The target was mitochondrial 3-hydroxyisobutyryl-CoA hydrolase from the nematode Meloidogyne, possibly just one domain of it.

Target sequence: MSPTSLKITFRQILLGKKLKFSEVFPIEFRLSQRFICDHDFHEGCRAILIDKDKNPKWQPSTLKEVSESKVEYYFSKFDEVEKELIV

The site was mostly helical. Leu14, Leu15, Leu19, Pro26, Ile27, Val71 and Phe75 offered nonpolar surface among the basic Arg11, Lys17, Lys18, Lys20 and Arg30 and the acidic Glu23, Glu68 and Glu72. Leu19 and Lys20 lay in a loop.

Starting antibody Fv: VH: QVQLQQSGAELAKPGASVNLSCKASGYTFTSNRMHWVKQRPGQGLEWIGYIFPYFGLISYNQQFKDKATLTADKSSSTAYMQLSRLTYEDSSVYYCAREFSDFDTDDLYIDVWGTGTTVTVSS VL: DVLMTQIPLSLPVSLGDQASISCRSSQNLVDEDLGNLLEWYLQKPGQSPKLLIYKASNRASGVPDRFSGSGSGTDFTLKISRVEAEDLGVYYCFQSVYIPYTFGSGTKLEIK

Binder residues carry the prefix H: (heavy chain) or L: (light chain) and are numbered sequentially along each chain; target residues have no prefix. All structures and effects on binding described here came from computational prediction, not from experiment. Each variant was made from, and compared with, the best design so far, called the parent sequence.

## Variant 1: CDR-L1

L:L34F made the Fv a tighter binder in the prediction. The leucine had made no consistent contact, whereas the phenylalanine packed against Leu19 and Lys20. A larger ring presumably bridged the gap, and lysine's long hydrocarbon stem can support such packing. H:Ser101 also gained contact with Lys18, and H:Phe103 with Leu14. This became the parent sequence.

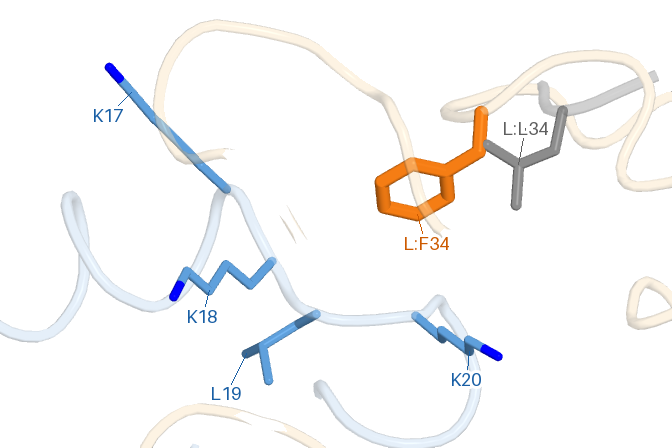
L:L34F near Lys17, Lys18, Leu19 and Lys20, with the old side chain gray, the new one orange and target residues blue. Here and below, any dashes link polar atoms that lie close in one sampled model; the text follows the consensus of the predictions, so the two can differ.

## Variant 2: CDR-H1 and CDR-H3

Once H:S31A, H:S101A and H:L108N were made, the modelled interaction was undermined. H:Ala31 formed a backbone hydrogen bond with Lys18, H:Ala101 kept the serine's packing there, and H:Asn108 grazed Lys18 instead of Lys20. Elsewhere, H:Phe103 exchanged Leu14 for Lys18, and L:Phe34 lost Leu19 and Lys20. The lost packing may have outweighed the new bond. The changes were dropped.

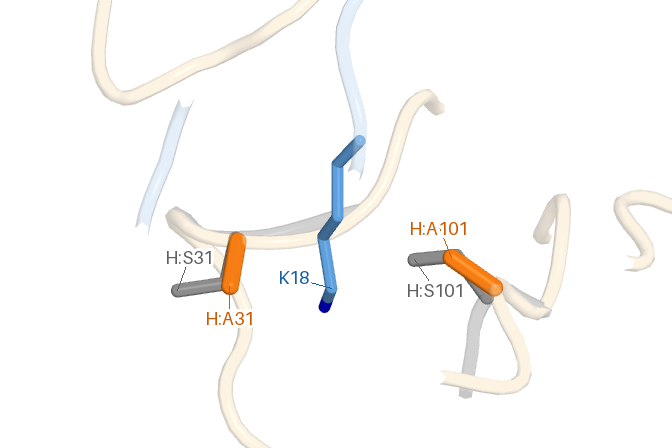
H:S101A and H:S31A beside Lys18.

## Variant 3: CDR-H1 and CDR-H2

The predicted affinity conferred by H:R33Y and H:Y54T trailed far behind that of the parent sequence, and no reliable pose emerged. H:Arg33 had formed a salt bridge with Glu23, hydrogen-bonded to the Lys18 backbone and lain against Lys20 despite their like charges. H:Tyr54 had hydrogen-bonded to Arg11 and packed on Leu15, Glu72 and Phe75. Losing either the charge or the ring could have been responsible.

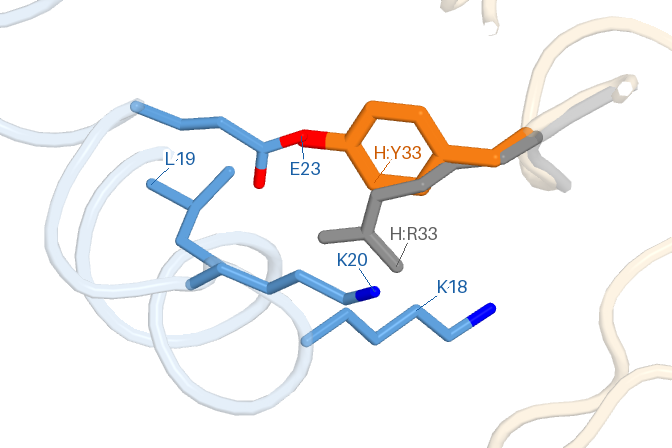
H:R33Y laid onto the earlier design's pose, near Lys18, Leu19, Lys20 and Glu23.

## Variant 4: CDR-H2 and CDR-L3

For the variant with H:F55W and L:Y101L, predicted binding deteriorated sharply, leaving no dependable pose. H:Phe55 had sat among Leu15, Leu19, Ile27 and Phe75, its backbone hydrogen-bonded to Arg30. Tryptophan may have been too bulky there, while leucine could not reproduce the hydrogen bond from L:Tyr101 to Lys20. The two effects could not be separated.

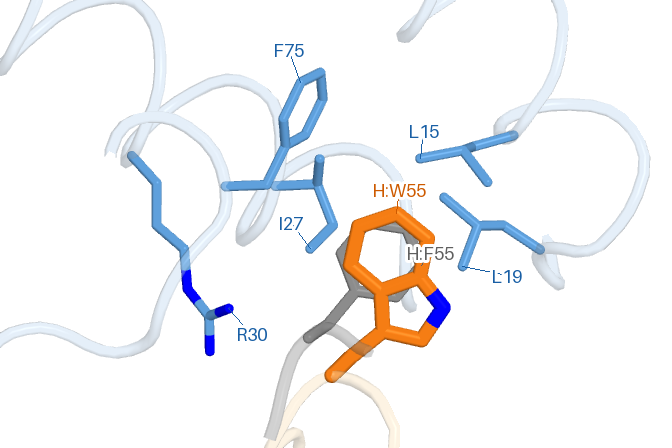
H:F55W among Leu15, Leu19, Ile27, Arg30 and Phe75.

## Variant 5: CDR-H2

H:F55T alone made the Fv a much looser binder in the model, which could not place it with confidence. Threonine is too small to cover the nonpolar patch spanned by the phenylalanine, and this parent sequence apparently could not spare that packing.

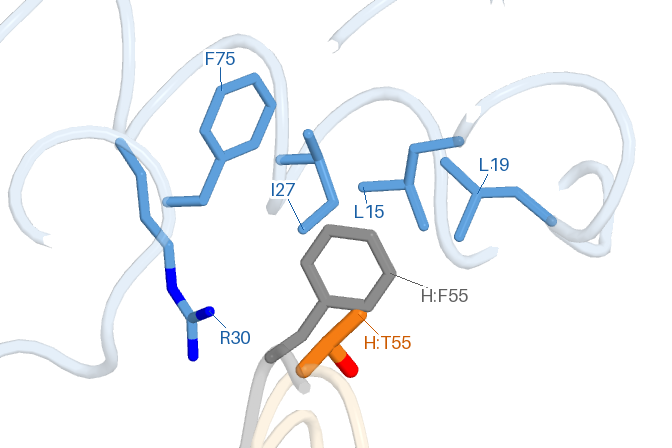
H:F55T among Leu15, Leu19, Ile27, Arg30 and Phe75.

## Variant 6: CDR-H2 and CDR-L1

With H:Y50R, H:Y54R and L:F34E in place, the computed interaction was greatly weakened. H:Tyr50 had hydrogen-bonded to Glu23; its replacement formed a salt bridge there and a hydrogen bond to Ser22, but crowded the positive Lys20. H:Arg54 likewise paired with Glu72 but approached Arg11, and the tyrosine's packing vanished. L:Glu34 made no lasting contact. Even with another new salt bridge, from H:Asp106 to Lys18, ion pairs seemed a poor exchange for aromatic packing on this mixed-charge surface.

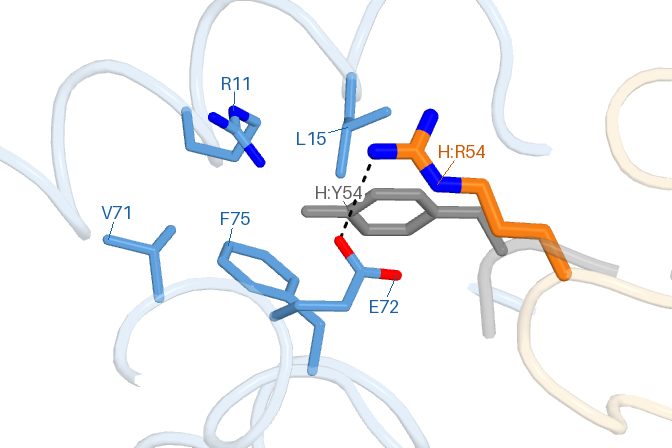
H:Y54R near Arg11, Leu15, Val71, Glu72 and Phe75.

## Variant 7: CDR-H2 and CDR-H3

The affinity expected from H:Y50K, H:Y54F and H:F103Y fell below that of the parent sequence. H:Lys50 lost Glu23 and sat near the like-charged Lys20. H:Phe54 retained Leu15 and Phe75 but, lacking a hydroxyl, merely packed on Arg11. H:Tyr103 gave up Leu14 and gained a backbone hydrogen bond with Lys17. H:Phe52 gained packing on Lys18 and Leu19, while H:Arg33 and H:Glu99 lost their packing and salt bridge, respectively, with Lys20. The missing tyrosine hydrogen bonds plausibly contributed.

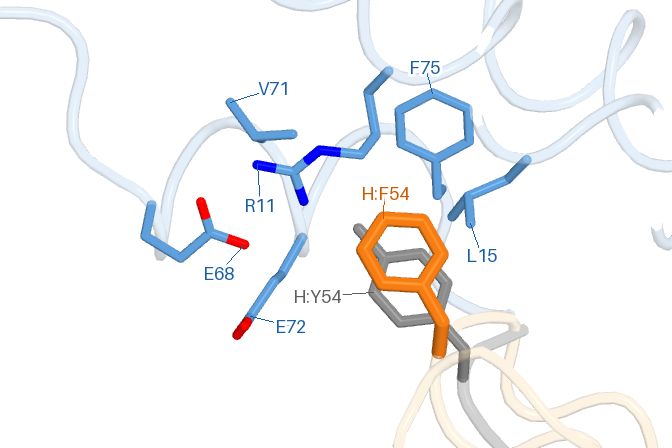
H:Y54F near Arg11, Leu15, Glu72 and Phe75.

## Variant 8: CDR-H2 and CDR-H3

For the H:F52M and H:F103S variant, binding was predicted to deteriorate. H:Phe52 had only brushed Leu19 and Glu23, and methionine made no persistent contact. H:Ser103 kept Lys17 but lost Leu14, and the same H:Arg33 and H:Glu99 contacts with Lys20 disappeared. H:Phe52 may have supported neighboring residues, but neither change was tested alone.

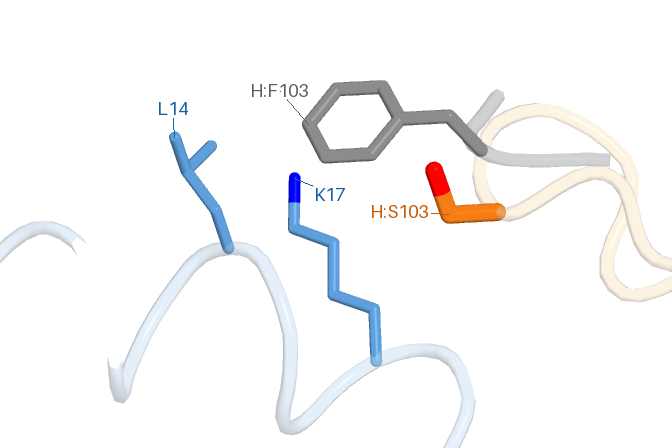
H:F103S beside Leu14 and Lys17.

## Variant 9: CDR-H3 and CDR-L3

H:D102E, H:F103A and L:I99T together made a tighter binder by prediction. H:Glu102 just reached Lys18, which the shorter aspartate had not. H:Ala103 kept Lys17 but lost Leu14, and L:Thr99 gave up a marginal contact with Ser22. H:Arg33 and H:Glu99 again lost those Lys20 contacts, so that loss alone could hardly explain the preceding setbacks. The contacts did not account for the gain. All three changes entered the parent sequence.

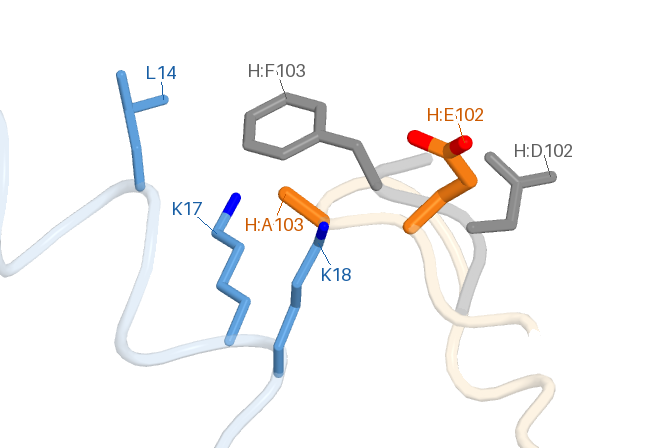
H:F103A and H:D102E near Leu14, Lys17 and Lys18.

## Variant 10: CDR-H2 and CDR-L3

Once H:F55T and L:Y101D were made, the modelled interaction was strengthened, and both were carried forward. H:Thr55 kept Ile27 and the backbone hydrogen bond to Arg30 but released Leu15, Leu19 and Phe75. L:Asp101 lost the tyrosine's hydrogen bond to Lys20 and made no stable contact. H:Arg33 and H:Tyr50 now packed on Lys20, while H:Leu108, L:Phe34 and L:Ser96 lost their hold on it.

H:F55T alone had been very costly in variant 5, so its effect appeared to depend on L:Y101D, the changes from variant 9, or both. Added negative charge might have suited the lysine-rich site, although the aspartate formed no salt bridge.

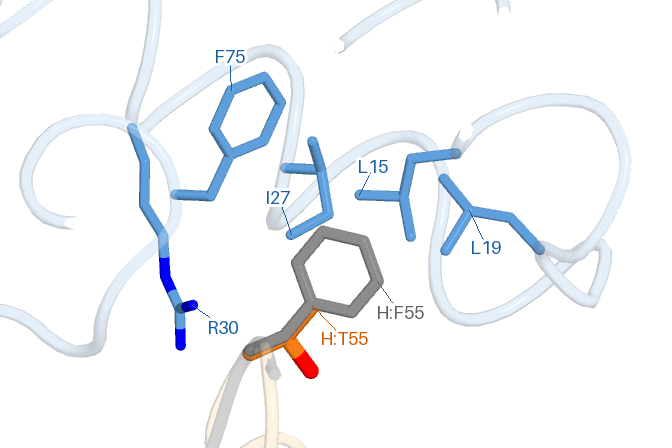
H:F55T among Leu15, Leu19, Ile27, Arg30 and Phe75.

## Variant 11: CDR-H2 and CDR-H3

The computed affinity with H:L57M and H:L108S fell far short of the parent sequence's. H:Leu57 had packed on Glu23, Pro26, Ile27 and Arg30; methionine kept all but Arg30. H:Ser108, like the leucine, only skimmed Lys20, and L:Phe34 lost packing on Lys18. These modest differences did not readily explain so large a drop.

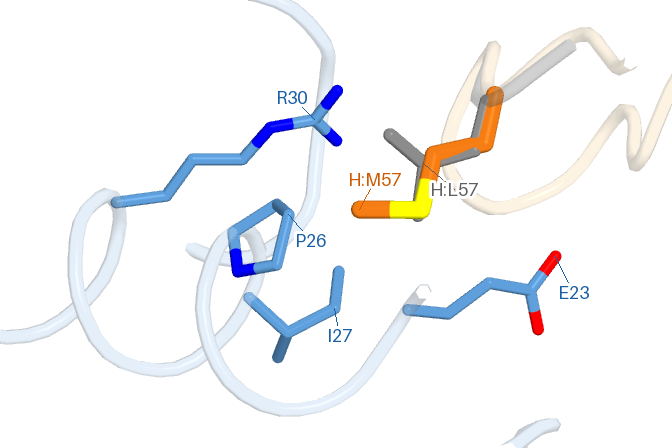
H:L57M near Glu23, Pro26, Ile27 and Arg30.

## Variant 12: CDR-H1 and CDR-H2

For the variant with H:R33G, H:Y54F and H:L57M, predicted binding worsened greatly, and no credible pose was found. Glycine removed the side chain that had linked Lys18 and Glu23, phenylalanine removed the hydroxyl facing Arg11, and methionine replaced a well-packed leucine. Any of these could have contributed.

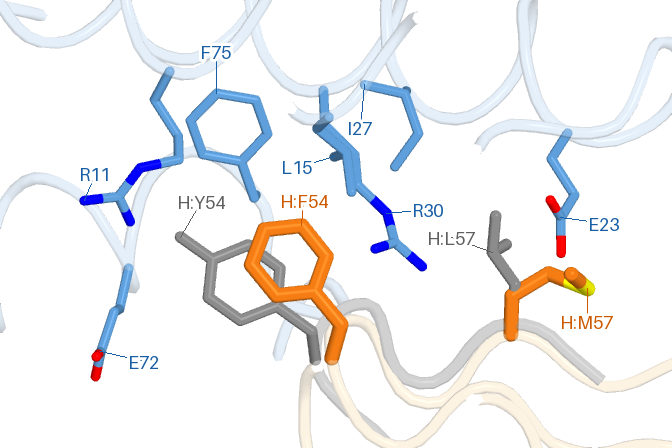
H:Y54F and H:L57M laid onto the earlier design's pose, near Arg11, Leu15, Glu23, Ile27, Arg30, Glu72 and Phe75.

## Variant 13: CDR-H1

H:R33Y by itself made the Fv a far looser binder in the prediction, with no trustworthy pose. This isolated the importance of H:Arg33. Its long, positively charged side chain had engaged both Glu23 and the Lys18 backbone, a combination that a neutral, rigid ring presumably could not supply.

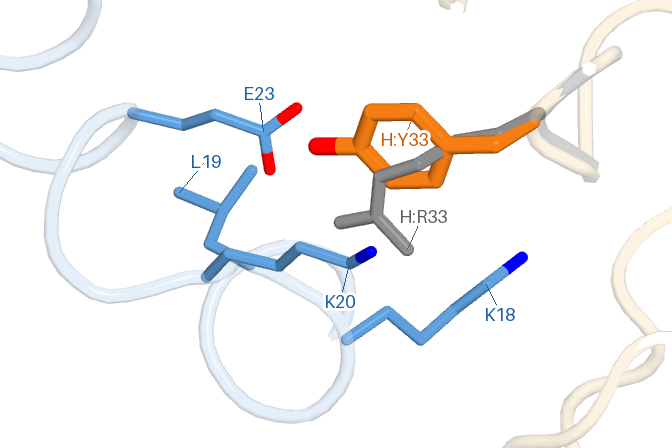
H:R33Y laid onto the earlier design's pose, near Lys18, Leu19, Lys20 and Glu23.

## Variant 14: CDR-H1 and CDR-H2

After H:S31E, H:R33W and H:L57H, the modelled interaction was severely undermined and the Fv adopted a different pose. H:Glu31 lay against the like-charged Glu68, whereas the serine had made a backbone hydrogen bond with Lys18. H:Trp33 packed on Leu15, Lys18 and Leu19 without the arginine's polar bonds. H:His57 kept Glu23 and reached Leu19 but left Pro26, Ile27 and Arg30. The new packing apparently could not replace the original anchors.

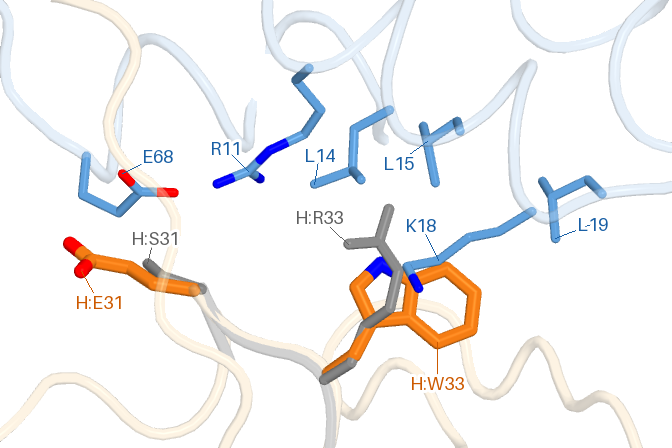
H:R33W and H:S31E, with the old binder laid onto the new pose, near Leu15, Lys18, Leu19 and Glu68.

## Variant 15: CDR-H3

The predicted affinity conferred by H:S101I trailed that of the parent sequence. Isoleucine packed on Lys18 as serine had, but L:Phe34 lost its contact with that lysine. The branched side chain may have disturbed this shared packing without reaching any new partner.

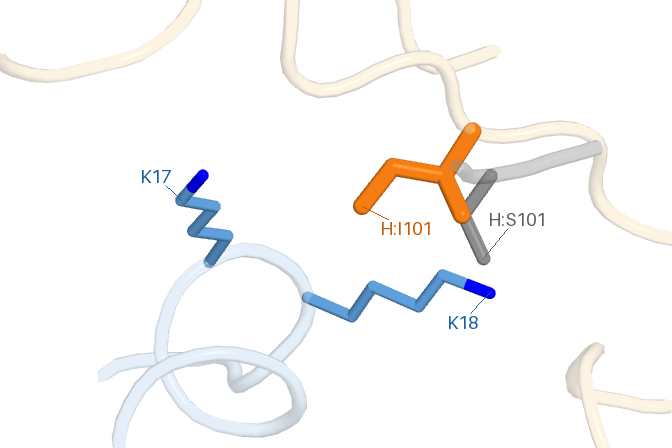
H:S101I beside Lys17 and Lys18.

## Variant 16: CDR-H2 and CDR-H3

For the H:Y50F, H:Y54F and H:S101K variant, computed binding deteriorated steeply, and the pose was left uncertain. The phenylalanines lacked the hydroxyls that had bonded to Glu23 and Arg11, and the lysine introduced positive charge where serine had touched Lys18. Lost bonds and repulsion were both plausible causes.

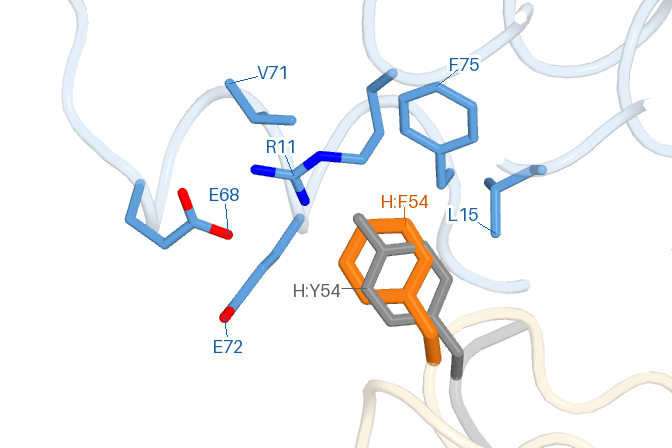
H:Y54F near Arg11, Leu15, Glu72 and Phe75.

## The resulting design

The best design was variant 10, which combined H:F55T, H:D102E, H:F103A, L:L34F, L:I99T and L:Y101D. It was predicted to bind far better than the starting Fv, with moderate confidence in its interface.

Final sequence: VH: QVQLQQSGAELAKPGASVNLSCKASGYTFTSNRMHWVKQRPGQGLEWIGYIFPYTGLISYNQQFKDKATLTADKSSSTAYMQLSRLTYEDSSVYYCAREFSEADTDDLYIDVWGTGTTVTVSS VL: DVLMTQIPLSLPVSLGDQASISCRSSQNLVDEDFGNLLEWYLQKPGQSPKLLIYKASNRASGVPDRFSGSGSGTDFTLKISRVEAEDLGVYYCFQSVYTPDTFGSGTKLEIK

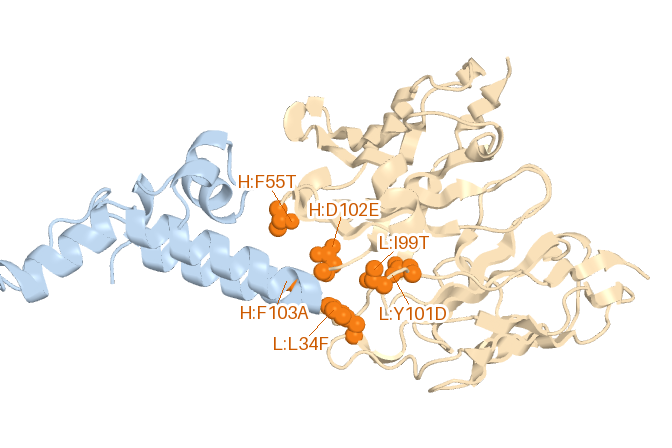
The whole final complex, with the target pale blue, the binder pale orange and side chains differing from the start as orange spheres.

The predictions favored an interface anchored by H:Arg33, bonded to Glu23 and the Lys18 backbone. They also favored keeping H:Tyr50 against Lys20 and Glu23, H:Tyr54 against Arg11, Leu15, Glu72 and Phe75, and H:Leu57 across Glu23, Pro26, Ile27 and Arg30, although these three were only ever changed alongside other residues. In the final model, H:Phe52 packed on Leu15 and H:Glu99 paired with Lys20.

Around the Lys18–Lys20 stretch, the predictions preferred an aromatic ring at L:34 and a small serine at H:101. Alanine sufficed at H:103, and threonine suited H:55 only in the company of other changes. The modelled results argued against replacing H:Arg33, removing the tyrosine hydroxyls, enlarging H:101, or trading aromatic packing for charged side chains that sat beside like charges on the target.